# Substitutions in a nanobody against an ascorbate-specific PTS transporter

The target was a sequence from subunits IICB of the ascorbate-specific transporter of a bacterial phosphotransferase system (PTS). Its binding site comprised a strand and the neighboring loops and helices. The binder was a 120-residue nanobody.

Target sequence: MVNVLCVCAVGVGSSLMLKMNAEKVLQSKGFEVHAENTNVTGAGGMSCDILVTTPDVYGNIRNCTAKHVILMENMVSKRELDEKISAIVGEL

Starting nanobody: QVQLVETGGGLVQAGGSLRLSCAASGNISGIDKDGWFRQAPGKQRELVAAISSRGSPTYADSVKGRFTISRDNTKGSVYLQMNSLKPEDTAVYYCAAGIEIPKGVFTFYWGRGTQVTVSS

Modelled complex:
């Protein structure tokens, strides 16, 4: 089971798409996945295997413990997410 | 592979000081960020201090002015100077190192932890 937390800025609706893309990419690579999406405030104090967010949002997340952090340039790019997840699959 | 070992923990009276050390083995050229976290009984692990590869420190509000993080880049060692210790600082302290490979993809490694106990 790979636990994924997807975080967007408050008022941005793309975190659900990021969650769906993360599930699809990881499932396509043979993993059992549990993904959640939340905002910056809700991410505080949580832990996960993979945190997926953006550089500006990551700087505002407090006390989130993750083994891997993926910083996206384009939150909705499945291709970018696939490439970045592929870099860590050997450690999942 | 990066292995982290914490030293310097122990029992100290309130108002006292301790210096924690974290030694890294393996290839340190990929470390972009180091930090100290702590976990008190019944609480979630929280960030205490972090330091970037360029030496820029960040602190939790509860420790600002009392704790100082530093790095010796030649040895690959990270230190946490803890002054004016309080009983609420009692926790297991963990060092962590973040490696960014490729750009935008971080992997974090953790030490085994060292116990810090501050008696009143």
């Amino acid at each position: 089971m790979v636990n994924v937390l997807c975080v967007c800025a408050v008022g941005v609706g793309s975190s659900l798409m990021l969650k769906m893309n993360a599930e699809k990419v990881l499932q396509s690579k043979g993993f059992e996945v549990h993904a959640e999406n939340t905002n910056v405030t809700g991410a505080g104090g949580m832990s996960c295997d993979i945190l997926v967010t953006t550089p500006d949002v990551y700087g505002n997340i407090r006390n989130c413990t993750a083994k891997h952090v993926i910083l996206m340039e384009n939150m909705v790019s499945k291709r970018e997410l696939d490439e970045k997840i592929s870099a860590i699959v050997g450690e999942l | 592979q990066v292995q982290l070992v914490e030293t310097g923990g122990g029992l100290v009276q309130a108002g006292g000081s301790l210096r924690l050390s974290c030694a890294a083995s393996g290839n340190i050229s990929g470390i972009d960020k180091d930090g100290w976290f702590r976990q008190a009984p019944g609480k979630q692990r929280e960030l205490v201090a972090a330091i970037s590869s360029r030496g820029s420190p960040t602190y939790a509000d509860s420790v600002k002015g009392r704790f100082t993080i530093s790095r010796d880049n030649t040895k690959g060692s990270v230190y946490l100077q803890m002054n004016s210790l309080k009983p609420e600082d009692t926790a297991v302290y963990y060092c962590a190192a973040g490696i960014e490979i490729p750009k935008g993809v971080f992997t974090f490694y953790w030490g085994r932890g060292t116990q810090v106990t501050v008696s009143s």

Numbering is sequential along each chain and follows no antibody scheme. All structures and outcomes were obtained by computation, not by experiment.

In the starting complex, the binder's third complementarity-determining region (CDR3) ran along the target strand, with G104, F106 and F108 forming backbone hydrogen bonds to target L71, V69 and K67, respectively. Binder P102 and V105 rested on the target's helical residues A87 and K84, while the framework touched target G45, N63 and T65.

## F108V

The modeled complex suggested that F108V loosened binding relative to the starting design, which remained the parent. Valine preserved both hydrogen bonds from this CDR3 position to target K67 but lost the packing that the phenyl ring had made on target V69. In this background, nothing appeared to compensate for that loss.

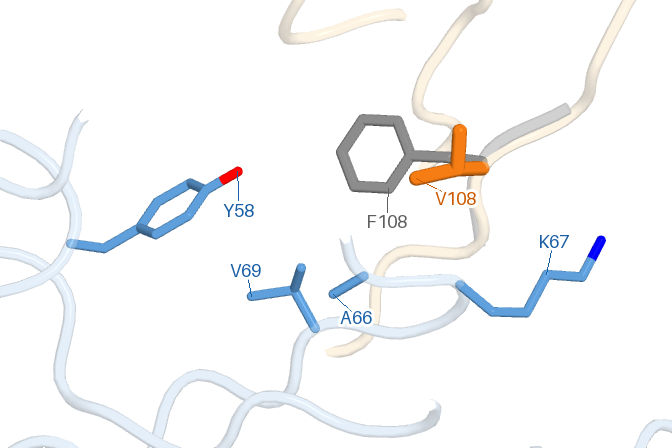
F108V, with the old side chain in gray, the new one in orange, and target Y58, A66, K67 and V69 in blue. Each close-up shows one of several predicted models, with close polar atoms joined by dashes; the description keeps to bonds found in a majority of the models.

## F106L

F106L left the binder's predicted hold on the target about as it was. Leucine kept the backbone bond and packing with target V69 and exchanged a contact with target L71 for one with target Y58. The two hydrophobic contacts may have been of similar value, and the parent was retained.

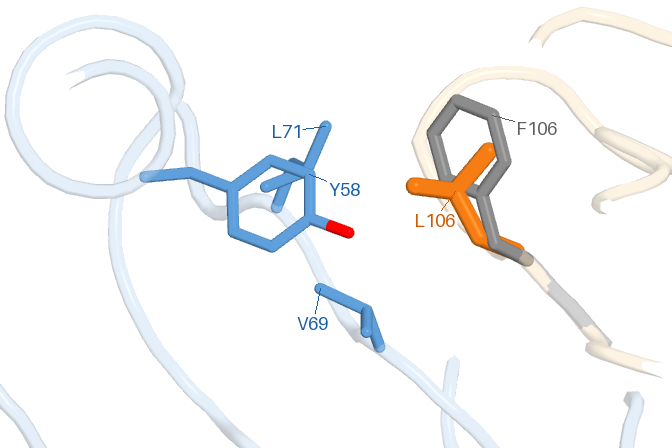
F106L beside target Y58, V69 and L71.

## G98A and F106L

Predicted binding improved with G98A and F106L together. L106 again lay against target Y58 and V69, while framework W110 lost its contact with target T65. Neither glycine nor alanine at CDR3 position 98 touched the target steadily.

Because F106L alone had been neutral, the gain appeared to require G98A, either by itself or together with the leucine. The contacts did not explain it, although alanine may have restrained the loop more than glycine. This variant became the parent.

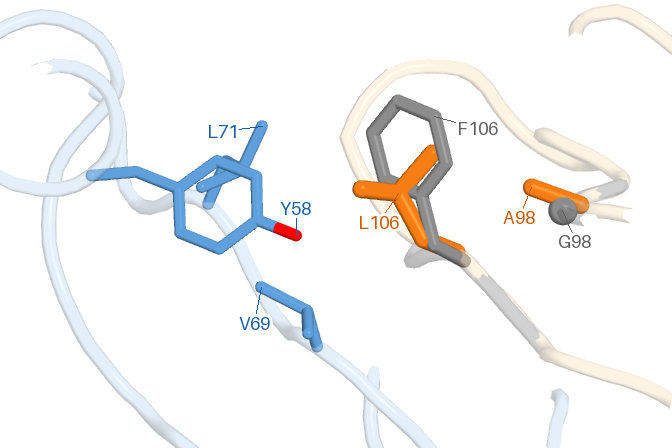
G98A and F106L with target Y58, V69 and L71.

## V105S and T107L

The binder bearing V105S and T107L was predicted to underperform the parent by a wide margin, and it could not be placed reliably on the target. In the parent's CDR3, V105 had rested on target K84, and T107 had both touched and hydrogen-bonded to target H68. Serine offers less nonpolar surface and leucine has no hydroxyl, so either change could have been responsible.

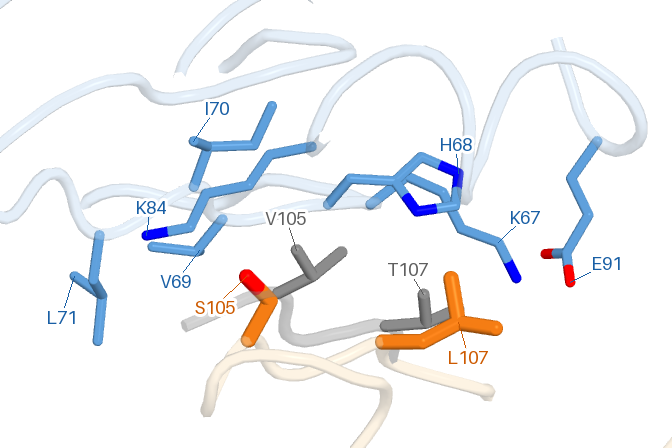
V105S and T107L overlaid on the parent's pose, near target H68, I70, K84 and E91.

## T107W

The computed affinity of the T107W variant came out far behind that of the parent. No dependable binding arrangement emerged. Threonine had supplied a compact hydrogen-bonding partner for target H68, and the much larger indole probably could not fit there while the neighboring backbone stayed paired with the target.

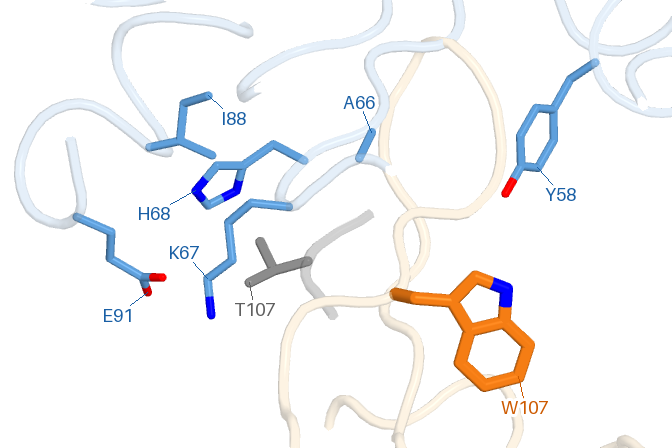
T107W overlaid on the parent's pose, near target K67, H68, I88 and E91.

## F108P and Y109L

Modeling suggested that F108P with Y109L greatly loosened binding, leaving the binder's position uncertain. In the parent, F108 had bonded to target K67 and packed against target V69, and Y109 had formed a hydrogen bond to target E91. Proline lacks the amide hydrogen used in strand pairing, and leucine lacks tyrosine's hydroxyl. Both were plausible causes, but their effects were not separated.

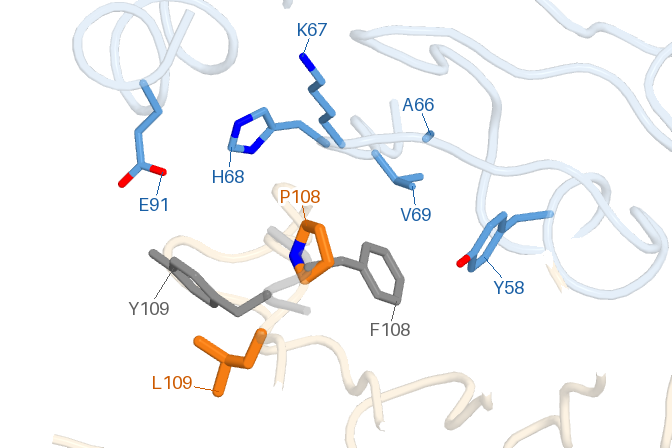
F108P and Y109L with target K67, H68, V69 and E91.

## T107S and Y109D

T107S with Y109D left the binder's modeled hold looser than the parent's. Serine maintained the hydrogen bond to target H68 but, lacking threonine's methyl group, no longer packed against it. Aspartate lost the bond that Y109 had made to target E91 and may have been repelled by that acidic residue. The decline could not be assigned to either substitution alone.

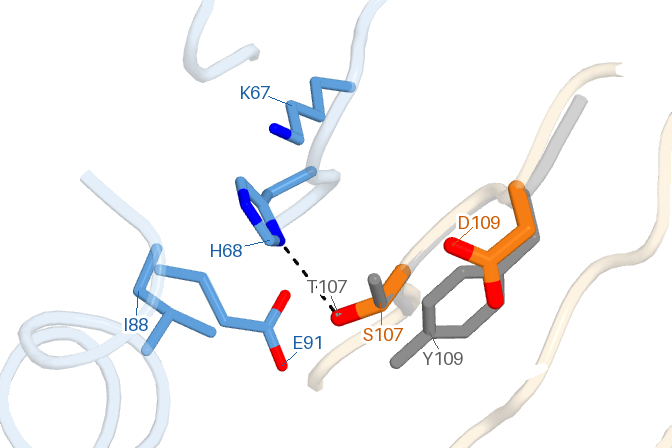
T107S and Y109D beside target K67, H68, I88 and E91.

## G104Y and T107W

Predicted binding worsened sharply with G104Y and T107W, and the complex could not be modeled with confidence. The parent's G104 had paired with the backbone of target L71, and its T107 had engaged target H68. Since T107W alone had already caused a large decline, this variant revealed little about tyrosine at position 104.

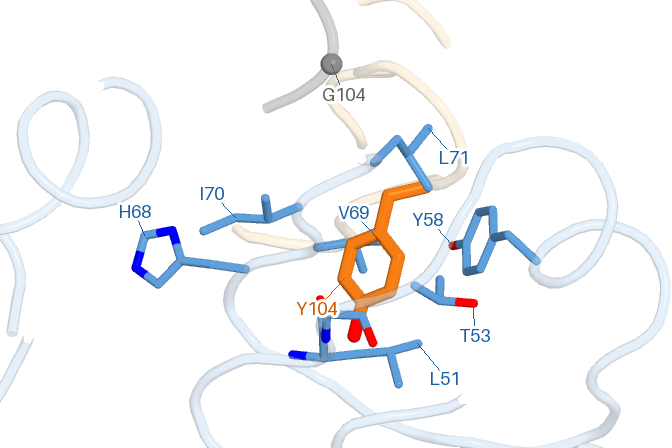
G104Y overlaid on the parent's pose, near target Y58, V69, I70 and L71.

## D32Y

The binder bearing D32Y outperformed the parent in predicted binding. Aspartate at this CDR1 position had made no lasting contact, whereas tyrosine packed against target Y58. Binder L106 also gained a contact with target L71. Replacing a small, charged side chain with an aromatic ring probably extended the hydrophobic cluster around these two target residues. D32Y was carried forward with G98A and F106L.

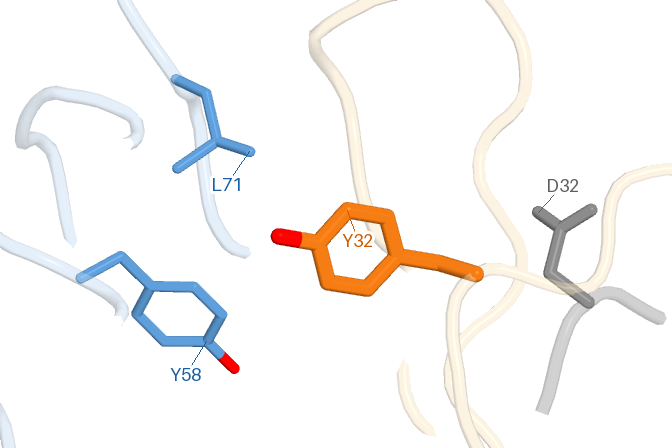
D32Y beside target Y58 and L71.

## K33T

The expected affinity of the K33T variant came out behind that of the new parent. This CDR1 lysine had only grazed target Y58, but threonine made no steady contact, and binder L106 lost its packing on target L71. Lysine's long aliphatic stem may have supported the cluster in a way that a short, branched side chain could not.

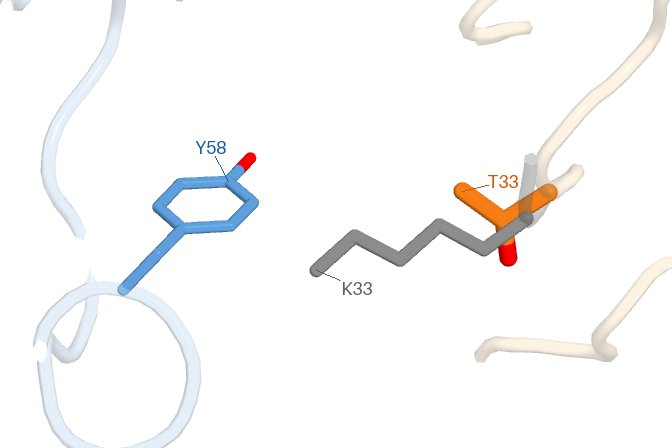
K33T beside target Y58.

## Y32E

The modeled complex indicated that Y32E loosened binding. Glutamate gave up the contact with target Y58, and binder L106 again parted from target L71. Both acidic residues examined at position 32 thus failed to engage the target, supporting the inference that this surface suited an aromatic ring better than a carboxylate.

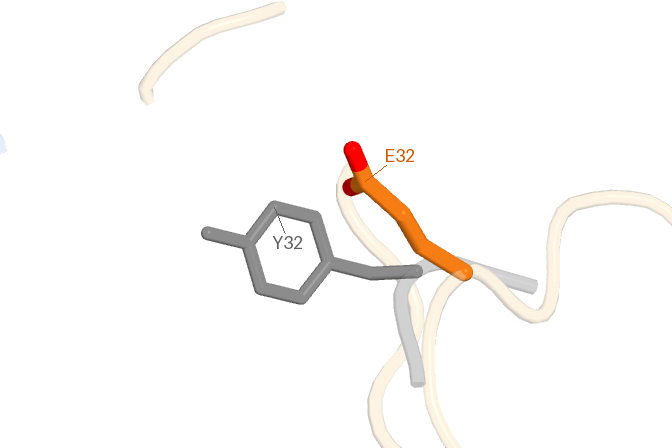
Y32E, with the parent overlaid on the variant's pose and no target residue near enough to be drawn.

## F108G

F108G left the predicted hold on the target looser. The backbone hydrogen bonds to target K67 survived, but packing on target V69 disappeared with the side chain. Backbone pairing alone therefore seemed to supply only part of this position's contribution, and glycine's flexibility may have added a further cost.

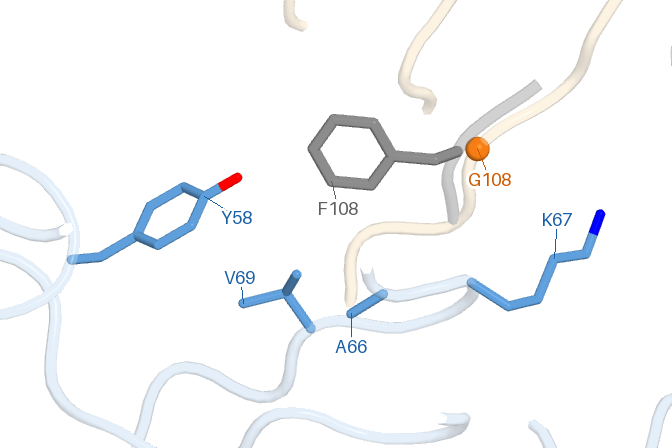
F108G with target Y58, A66, K67 and V69.

## T107W in the Y32 background

Computed binding worsened greatly when T107W was introduced into the parent carrying Y32. Here, threonine had packed against target K67 and H68 and hydrogen-bonded to the latter. The tryptophan variant again had no reliable placement, suggesting that the added CDR1 contact could not offset a bulky residue within the paired segment.

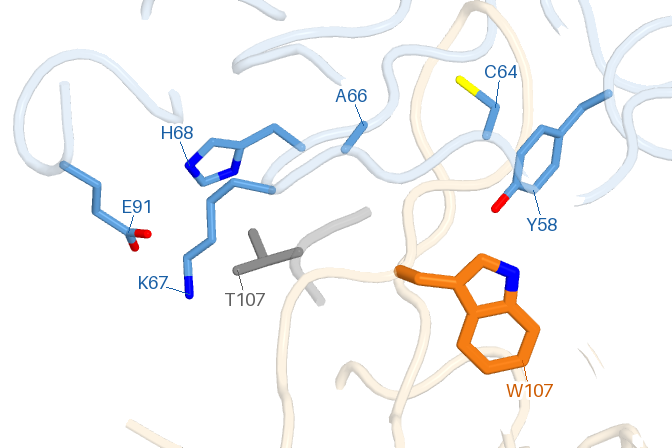
T107W overlaid on the parent's pose, near target A66, K67, H68 and E91.

## L106N

The binder bearing L106N fell far short of the parent in predicted binding. Asparagine retained the backbone bond to target V69 but lost all of leucine's packing on target Y58, V69 and L71, and the binder shifted on the target. Because the two side chains are similar in size, the likely cause was a polar amide facing a hydrophobic patch.

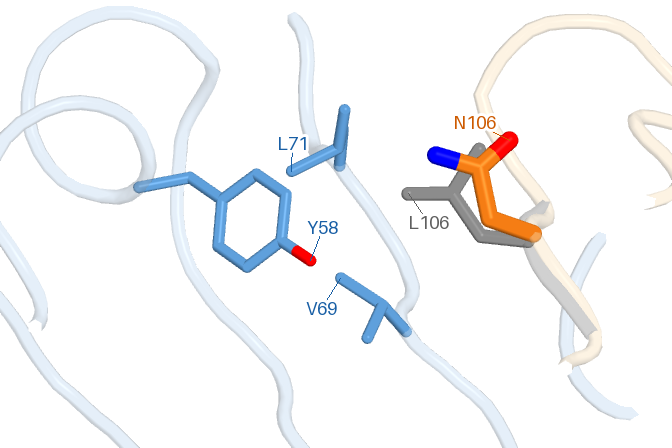
L106N beside target Y58, V69 and L71.

## G104L

The modeled affinity of the G104L variant came out about even with the parent's. Leucine kept the backbone bond to target L71 and added packing on target L71 and E73, while binder L106 lost its own L71 contact. The gains and the loss may have canceled out. Glycine was evidently not essential here, but the substitution was not carried forward.

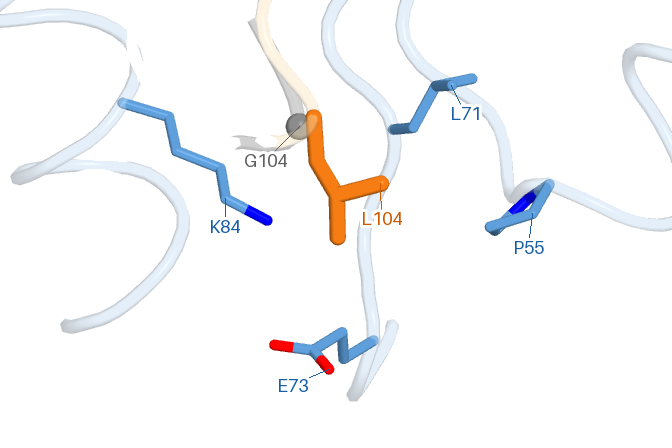
G104L with target P55, L71, E73 and K84.

## L106F

Modeling suggested that the reversion L106F loosened binding. Phenylalanine kept the backbone bond to target V69 and the packing on V69 and L71, but it did not engage target Y58. A hydrogen bond gained between binder Y109 and target E91 did not make up the difference. The two residues had performed alike in the starting design, so leucine's advantage probably depended on A98, Y32 or both.

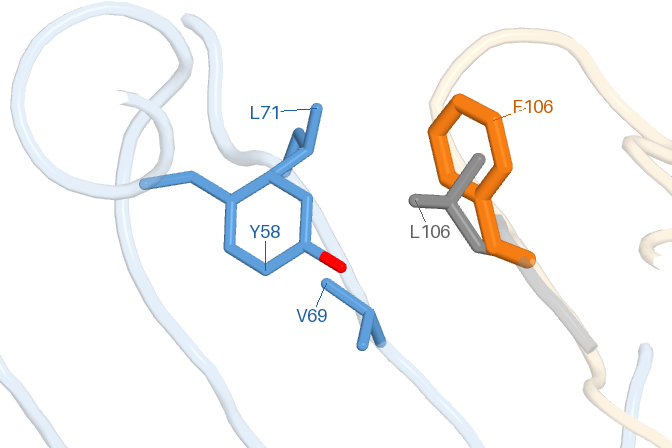
L106F beside target Y58, V69 and L71.

## F108E

F108E left the binder with a looser predicted hold than the parent. Like glycine, glutamate preserved the backbone bonds to target K67 and lost the packing on target V69. No salt bridge to K67 appeared despite the opposite charges, suggesting that a carboxylate offered little in exchange for the nonpolar contact.

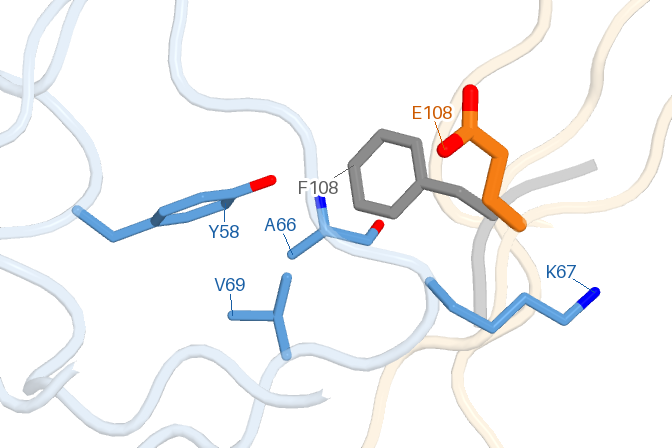
F108E with target Y58, A66, K67 and V69.

## F108V in the Y32, A98 and L106 background

Predicted binding improved with F108V in this parent. Valine lost the contact with target V69 and one hydrogen bond to target K67, but it kept the backbone pairing with K67 and now packed against that residue. Elsewhere, framework L47 gained packing on target R62, as did binder V105 on target A87.

The same substitution had been unfavorable in the starting design, where these new contacts did not form. The intervening substitutions may have allowed the binder to settle differently around a smaller hydrophobic side chain. This variant became the parent.

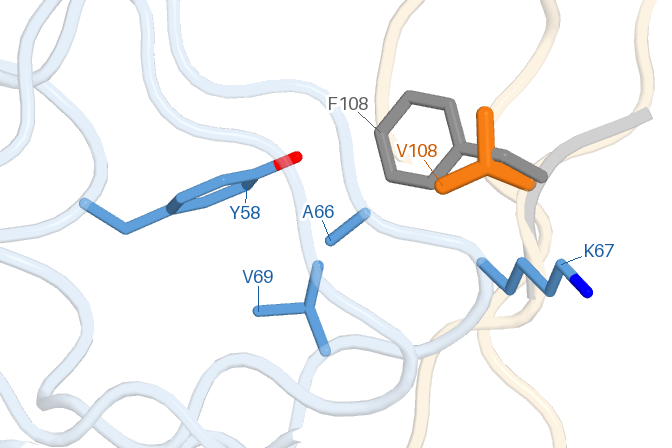
F108V with target Y58, A66, K67 and V69.

## A98L

In predicted binding, the A98L variant was severely impaired. Alanine had only brushed target Y58, whereas leucine packed directly against it. However, binder K33 lost its contact with Y58, Y32 with target L71, and L47 with target R62. The larger side chain probably crowded CDR1 away from the patch, gaining its own contact at the expense of others. Alanine was retained.

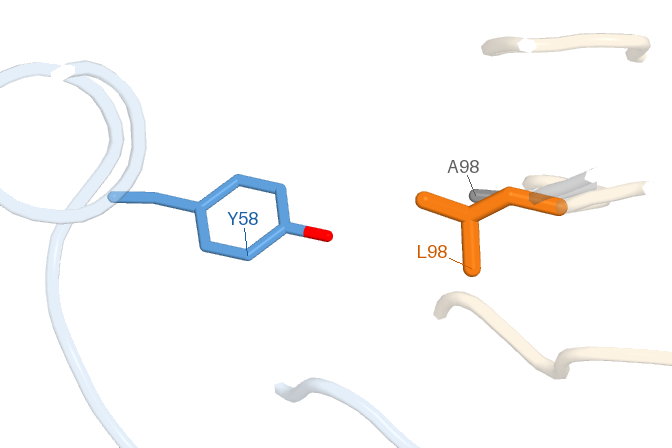
A98L beside target Y58.

## The design carrying D32Y, G98A, F106L and F108V

The best design combined D32Y, G98A, F106L and F108V. Its predicted binding was far better than that of the starting nanobody, and its interface was modeled with confidence.

Final nanobody: QVQLVETGGGLVQAGGSLRLSCAASGNISGIYKDGWFRQAPGKQRELVAAISSRGSPTYADSVKGRFTISRDNTKGSVYLQMNSLKPEDTAVYYCAAAIEIPKGVLTVYWGRGTQVTVSS

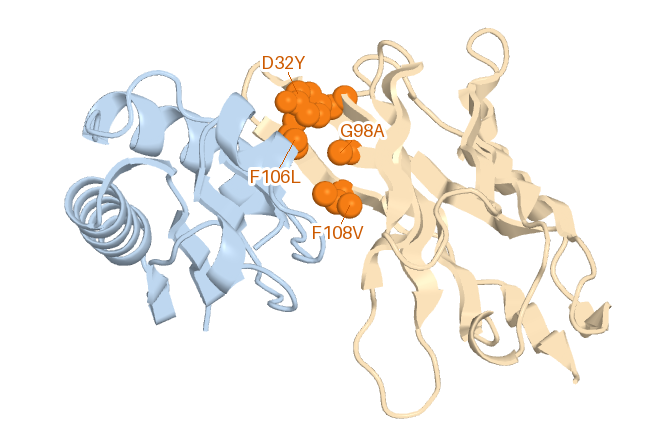
The whole final complex, with the target in pale blue, the binder in pale orange and the side chains that differ from the start as orange spheres.

## What the predictions favored

The predictions favored a CDR3 paired along the target strand, with the backbone at binder positions 104, 106 and 108 bonded to target L71, V69 and K67. Binder P102 and V105 covered the helix bearing target K84 and A87, while binder L47, Y59 and W110 met the loop containing target R62, N63 and T65.

The hydrophobic patch of target Y58, V69 and L71 was best served by leucine at binder position 106, tyrosine at 32 and lysine at 33, with a small alanine at 98. Threonine suited position 107, offering target H68 both a hydrogen bond and compact packing. Position 108 favored a hydrophobic residue, with phenylalanine preferred at the start and valine once the other substitutions were present. Position 104 accepted glycine or leucine.

The predictions argued against acidic residues at 32 and 108, threonine at 33, glycine at 108 and, most strongly, leucine at 98, asparagine at 106 and tryptophan at 107. Proline in the paired segment was also suspect, although it was examined only alongside another substitution. A new contact was not enough to improve predicted binding when it displaced those of neighboring residues.